The target is an Hpt domain protein from Methyloligella.

Target sequence: MPTPSDSVRRAEAAVEALSPSFRAWLGEEVQALVEACRAAETEDFSIESRQGIYLSAHTLKGQASTLGQPQIAKLAASLCRLLGHWRPSEDYRELAAEHVAAIDGVYRRNDPEIANRLAYALVQEMNRRTDALLDAPAESE

Starting binder: PSEEELDELIDELVELVKEARDMGIGAIIAYVFIRLFKAGLMPDDEDEERLVEAVENQDEEALEKVLREMVERRNQ

The predicted pose of the binder on its target:
Amino acid sequence: MPTPSDSVRRAEAAVEALSPSFRAWLGEEVQALVEACRAAETEDFSIESRQGIYLSAHTLKGQASTLGQPQIAKLAASLCRLLGHWRPSEDYRELAAEHVAAIDGVYRRNDPEIANRLAYALVQEMNRRTDALLDAPAESE
Amino acid sequence: PSEEELDELIDELVELVKEARDMGIGAIIAYVFIRLFKAGLMPDDEDEERLVEAVENQDEEALEKVLREMVERRNQ
């Protein structure tokens, strides 16, 4: 039976010791996204309020996979696409809020192994709905 | 959300599962959970497994039972 070297064993322990700090940091970013979305709802998703959502979403897109949540990163990427091609409508506002709810729901899962099926379904559906809205003909509101 | 709003949500989700012949199972699962998250009804791990199974089996009675239990626990 092979035994890992002492340096490998110490590296694995160091990585595991950092995981609670990564989750707490990720939680702060998810909360910031939720708060930005609530603010945007009070302003009918004004340009400035959407920029607040985008800031948080972009941070999650860039960092959540490294912090152990690749599905959150994918949801955030879909939200960034939606915000980047924004057309004012109830459908756009509702879909943005749905992305934020999905990100928050996935974050609140304690066991990523159990949550993988749900998170996969959410990523696929949010991408599908975003594609559908972005591919639809433009109409004035 | 009021209890009337939660009752209406439950009825809507049960009807969706009963009649969703044109949607993929994954899309139904995603829709159900997004609606629950927005309503503040956060499933725990056991709730999630039961809800996913109910949707996959098109078992609207099992779905309603889990949803009603979740609402009852919220009221405690």

All structures here are computed rather than measured, so every effect on binding is a prediction drawn from a model.

Q: Binder residue A30, in helix 2, rests against the target's L122 and E125. Does the A30V design bind more tightly than the template, meaning the best design so far, here the starting binder?

A: No, predicted binding is weaker, and the model cannot place the binder reliably. Valine adds two methyl groups close to the backbone, which may be more than this spot can accommodate.

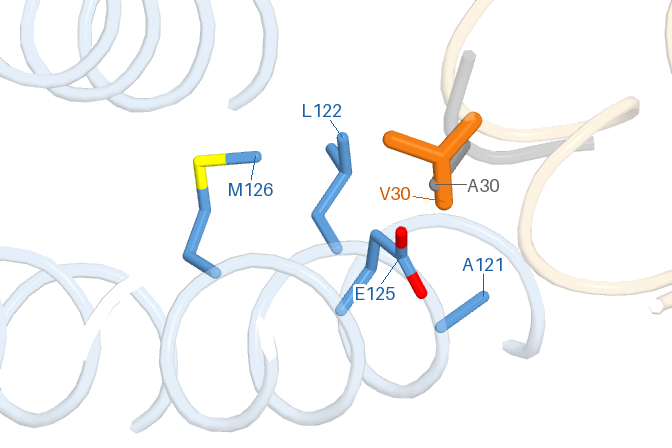
A30V near target A121, L122, E125 and M126, with the old side chain in gray, the new one in orange and target residues in blue. In every panel, a dashed line is a polar contact in that particular model; the text follows the consensus of the predictions, so the two can differ.

Q: D44, in a binder loop, only grazes the target's R109. Were the binder to carry D44S, how would it fare?

A: Likely worse than the template, with no dependable bound arrangement. So slight a contact hardly explains the loss, though the aspartate may help shape the loop or attract the arginine from a distance.

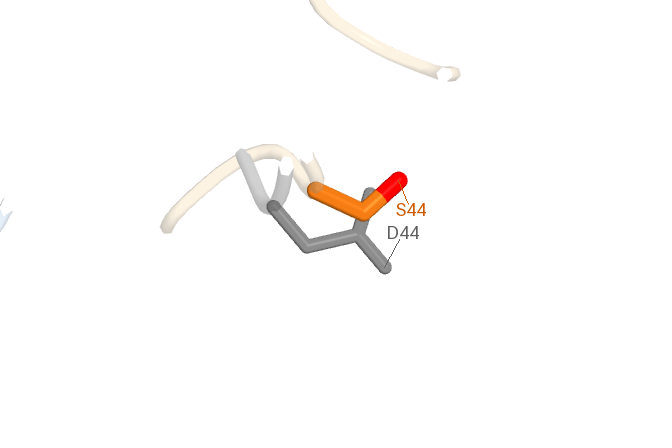
D44S, with no target residue close enough to be drawn.

Q: E56, in the binder's helix 3, forms a salt bridge with target R117. In which direction does E56K push binding?

A: Downward, the model predicts, and the docking becomes uncertain. The mutation presumably replaces an attraction between opposite charges with a repulsion between two positive ones.

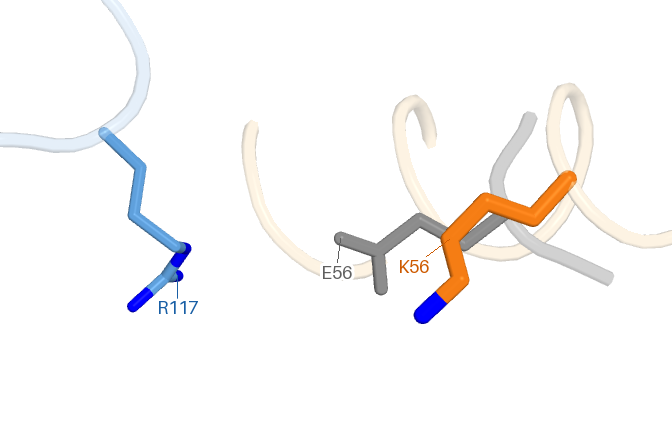
E56K beside target R117.

Q: In the binder's helix 2, A27 brushes target E125, while A30 meets L122 and E125. Does pairing A27I with A30P favor binding or disfavor it?

A: It strongly disfavors predicted binding, and no convincing complex emerges. Proline lacks the backbone NH needed in the middle of a helix, and isoleucine adds bulk nearby. Either could be responsible, since they arrive together.

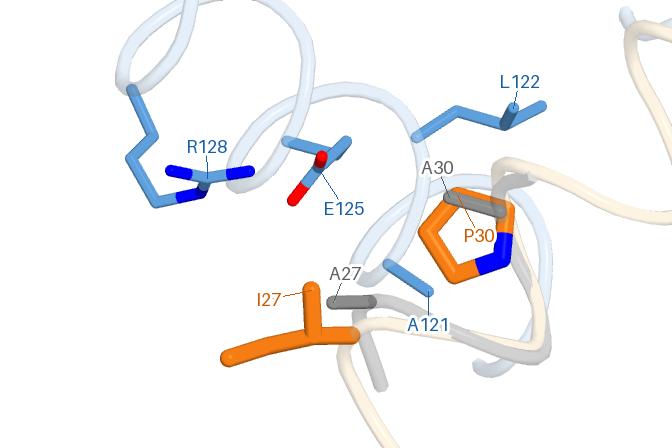
A27I and A30P laid onto the template's pose, near target A121, L122, E125 and R128.

Q: The binder's F37, in helix 2, lies against target A101 and G105. Does the F37V design bind more tightly than the template?

A: No, it is predicted to bind far more weakly, and its position on the target is unresolved. Alanine and glycine leave room on a helix surface for a broad ring to lie close. Valine is also hydrophobic, but probably has the wrong shape and reach to cover that patch.

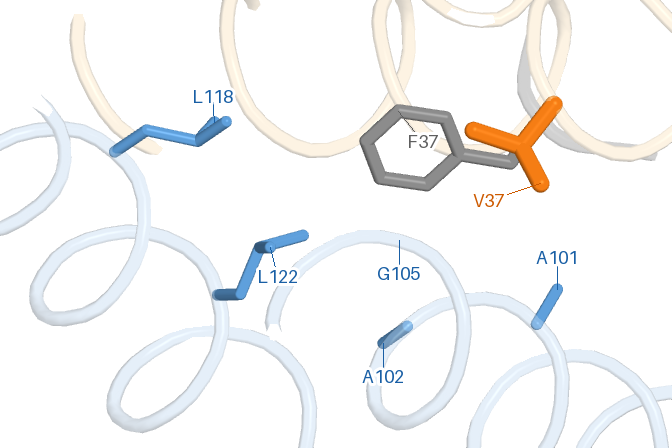
F37V laid onto the template's pose, near target A101, A102, G105, L118 and L122.

Q: Return to binder A30, which contacts target L122 and E125. How would a binder carrying A30G fare?

A: Likely far worse than the template, and the model finds no trustworthy fit. Glycine removes the methyl group that touches the target and tends to loosen a helix. Since valine also loses ground, the site seems to be sized for alanine.

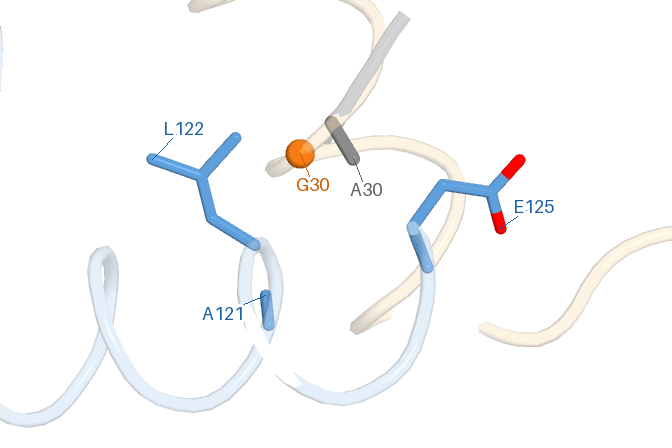
A30G near target A121, L122 and E125.

Q: One helical turn from binder A30 and its contacts with target L122 and E125, binder I34 nestles against target E98, L122 and M126. Which way do A30I and I34E together push binding?

A: Sharply downward in the prediction, with no binding mode that can be relied on. Isoleucine may crowd position 30, while glutamate would put a negative charge among hydrophobic groups and beside the target's acidic E98. Their shares of the loss cannot be separated.

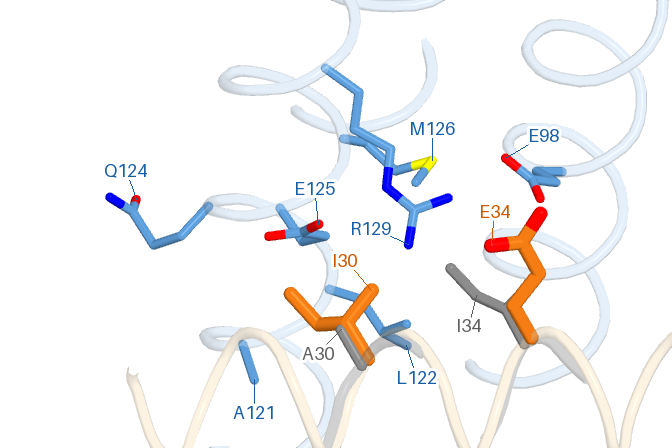
A30I and I34E laid onto the template's pose, near target E98, A121, L122, E125 and M126.

Q: Consider again the binder's F37, whose ring covers target A101 and G105. Does F37A favor binding or disfavor it?

A: It disfavors modeled binding, leaving the binder's placement in doubt. Losing the ring probably uncovers the patch. The drop is smaller than with valine, so size is not the whole story; alanine's greater ease in a helix may soften the loss.

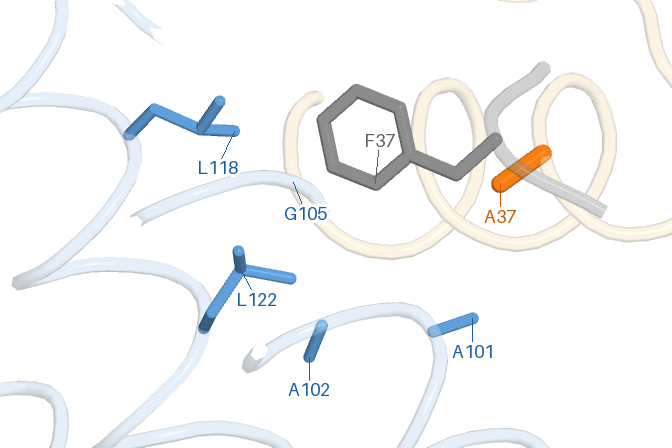
F37A near target A101, A102, G105, L118 and L122.

Q: In the binder's helix 3, E48 touches target L118 and makes a salt bridge with R109, while E49 just reaches target I114. Does a design with E48F and E49K bind more tightly than the template?

A: Yes, it is predicted to bind more tightly, and it becomes the template. F48 gives up the salt bridge but sits against target I114 and L118, and K49 makes fuller contact with I114. Covering these hydrophobic residues plausibly outweighs the lost charge pair, though neither mutation is tested alone.

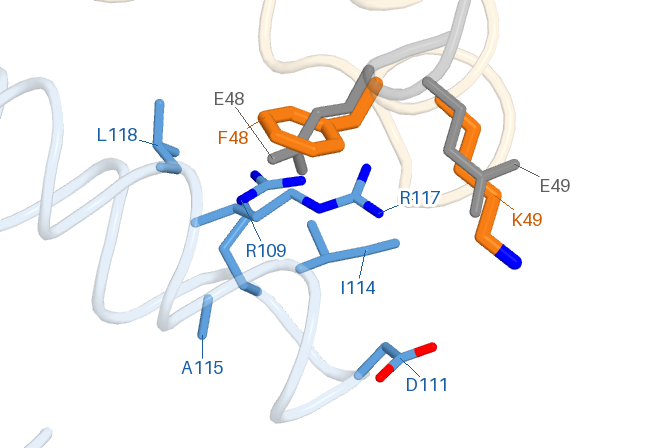
E48F and E49K near target R109, I114, R117 and L118.

Q: G26, near the start of the binder's helix 2, makes only glancing contact with target A121. Were the binder to carry G26P, how would it do?

A: Likely on par with the template, so the mutation is not kept. Both P26 and binder I29 now lean on target A121, yet the added contact brings no clear predicted gain. Proline is probably tolerated because the first turn of a helix does not need its backbone NH.

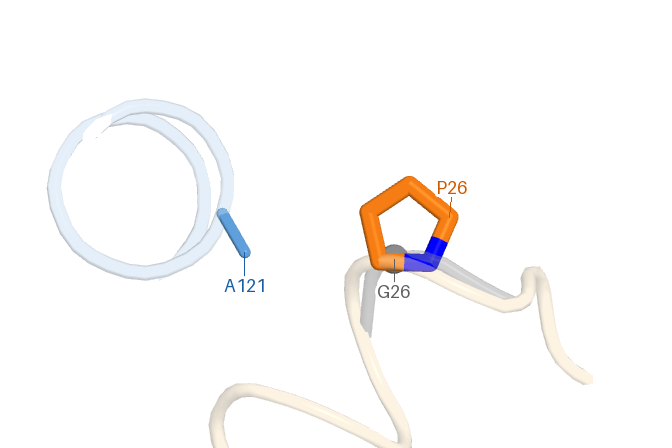
G26P beside target A121.

Q: In the loop after the binder's helix 2, G40 has no lasting contact with the target, while M42 lies along target R108. In which direction do G40Q and M42P move binding?

A: Downward, by the model's estimate. Neither new residue keeps in touch with the target, so the contact between position 42 and R108 is gone. That loss may matter, but replacing a flexible glycine and inserting a rigid proline could also reshape the loop.

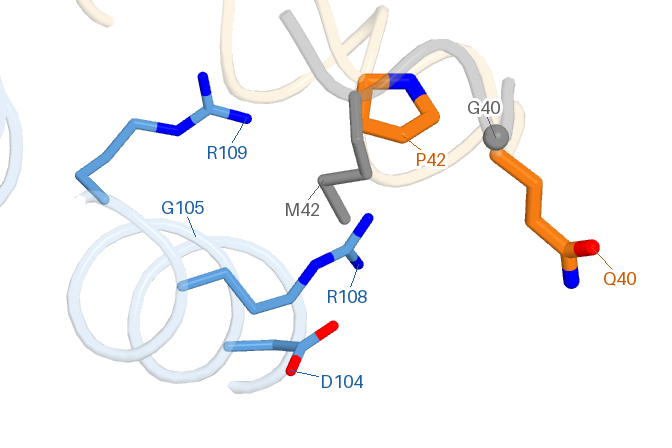
G40Q and M42P near target D104, G105, R108 and R109.

Q: The binder's F33, in helix 2, presses against target L118. Does F33V help binding or hinder it?

A: It greatly hinders predicted binding, and the model no longer settles on a docked arrangement. Valine is probably too short to replace the ring against L118, and the missing bulk may also disturb the binder's own packing.

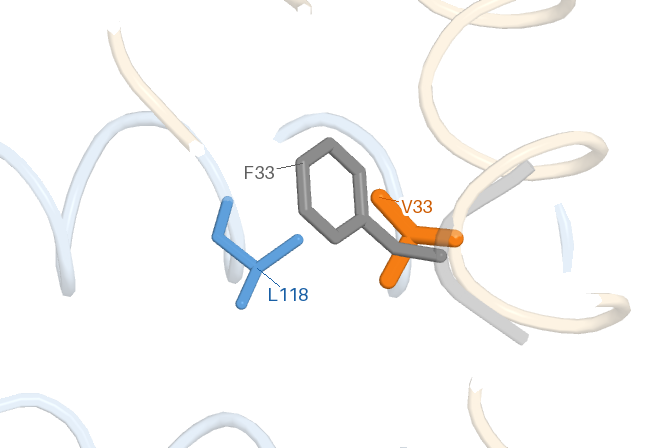
F33V beside target L118.

Q: In the current template, binder F37 contacts target A101, G105 and L118. Does the F37Y design bind more tightly?

A: Yes, predicted binding is much tighter, and this design is the new template. Y37 stays on target A101 and now touches and hydrogen-bonds to D104, while leaving G105 and L118. Other binder residues gain contacts too: I29 with target A121, F33 with G105 and I34 with A101. Tyrosine keeps the ring that valine and alanine lack, and its hydroxyl likely adds a polar anchor that helps seat the whole helix.

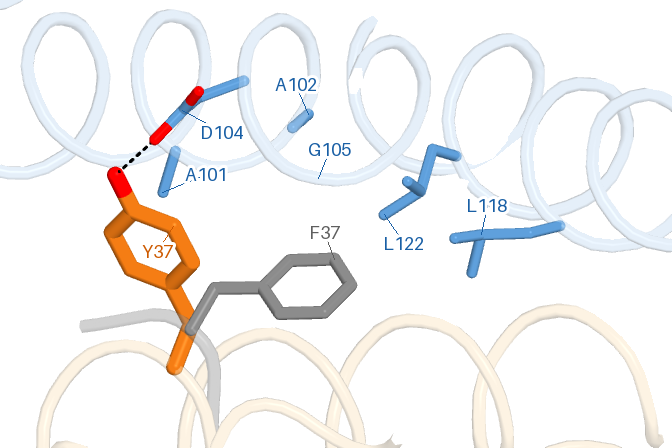
F37Y near target A101, D104, G105, L118 and L122.

Q: In this template, K38 of the binder's helix 2 forms salt bridges with target E94 and E98. How would a binder with K38A compare?

A: Likely level with the template, which keeps its lysine. A38 makes no persistent contact with the target, so both bridges disappear at no evident cost. They may be exposed to water, where charge pairs often contribute little.

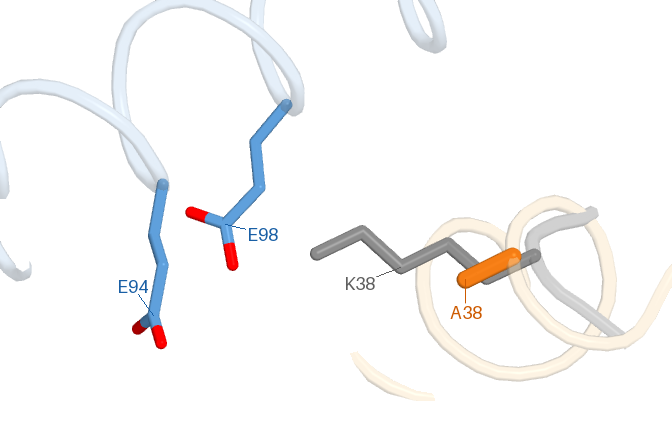
K38A near target E94 and E98.

Q: The binder's K49, in helix 3, rests on target I114. Where does K49L push binding?

A: Nowhere; predicted binding stays about the same, and K49 is retained. Leucine touches I114 as well. The lysine's hydrocarbon stem may already supply what this contact needs, and its positive charge appears dispensable.

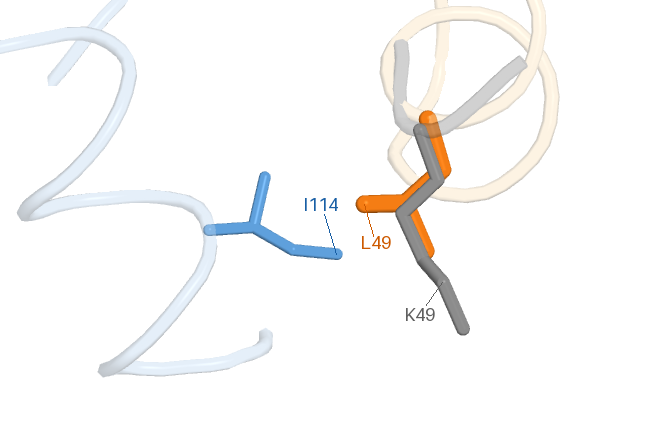
K49L beside target I114.

Q: M23, in the binder's helix 1, has no consistent contact with the target. Does M23K favor binding or disfavor it?

A: It favors predicted binding, and the mutation is carried forward. K23 also stays clear of the target, so direct contacts do not explain the gain. An effect on the fold or overall charge of this acidic binder is possible, but speculative.

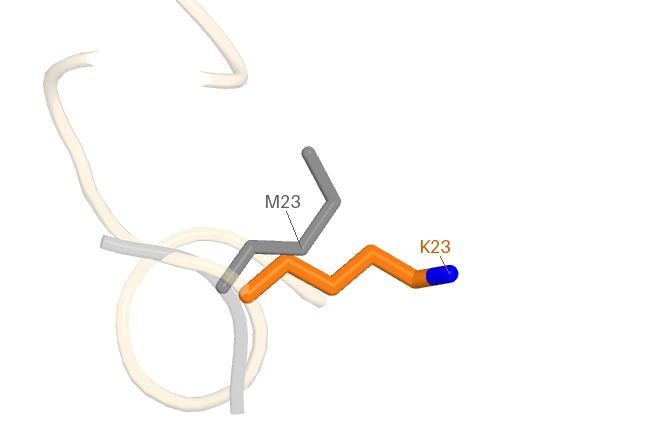
M23K, with no target residue near enough to be shown.

The best design overall carries M23K, F37Y, E48F and E49K. It is predicted to bind far better than the starting binder, and its interface is modeled with confidence.

Final binder: PSEEELDELIDELVELVKEARDKGIGAIIAYVFIRLYKAGLMPDDEDFKRLVEAVENQDEEALEKVLREMVERRNQ

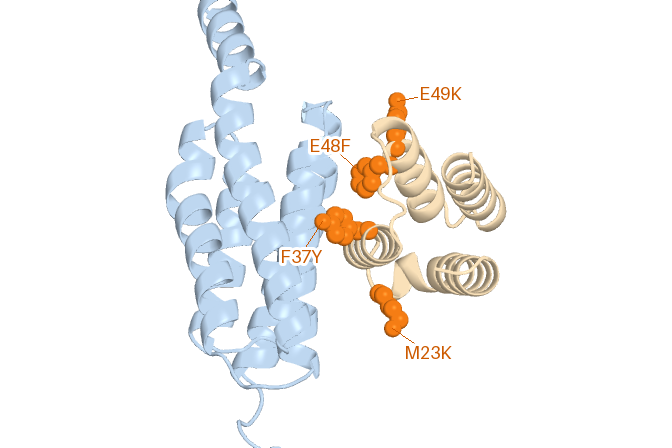
The whole final complex, with the target in pale blue, the binder in pale orange and the side chains that differ from the start as orange spheres.

For this target, the predictions favor a closely fitted, largely hydrophobic face on the binder's helix 2. Position 30 does best with alanine against target L122 and E125, position 33 with an aromatic ring against G105 and L118, and position 37 with tyrosine, covering A101 and hydrogen-bonding to D104. Binder I34 adds hydrophobic contact with target A101, A102 and L122, though it is never varied alone.

On the binder's helix 3, the models favor phenylalanine at 48, over target I114 and L118, paired with lysine or leucine at 49, and an acidic residue at 56 facing target R117. The preceding loop fares best with G40, M42 and D44 intact. In the final model, binder M42 meets target R108, while binder P43 and D45 engage R109 through a backbone hydrogen bond and a salt bridge, respectively. Away from the interface, lysine is preferred to methionine at binder position 23.

The predictions argue against enlarging or removing the binder's side chain at 30, shrinking the rings at 33 and 37, or reversing the charge at 56. Proline in the middle of helix 2 and an acid at 34 are also suspect, although each appears only alongside another mutation. Extra contact at binder position 26 and the salt bridges from 38 make little computed difference.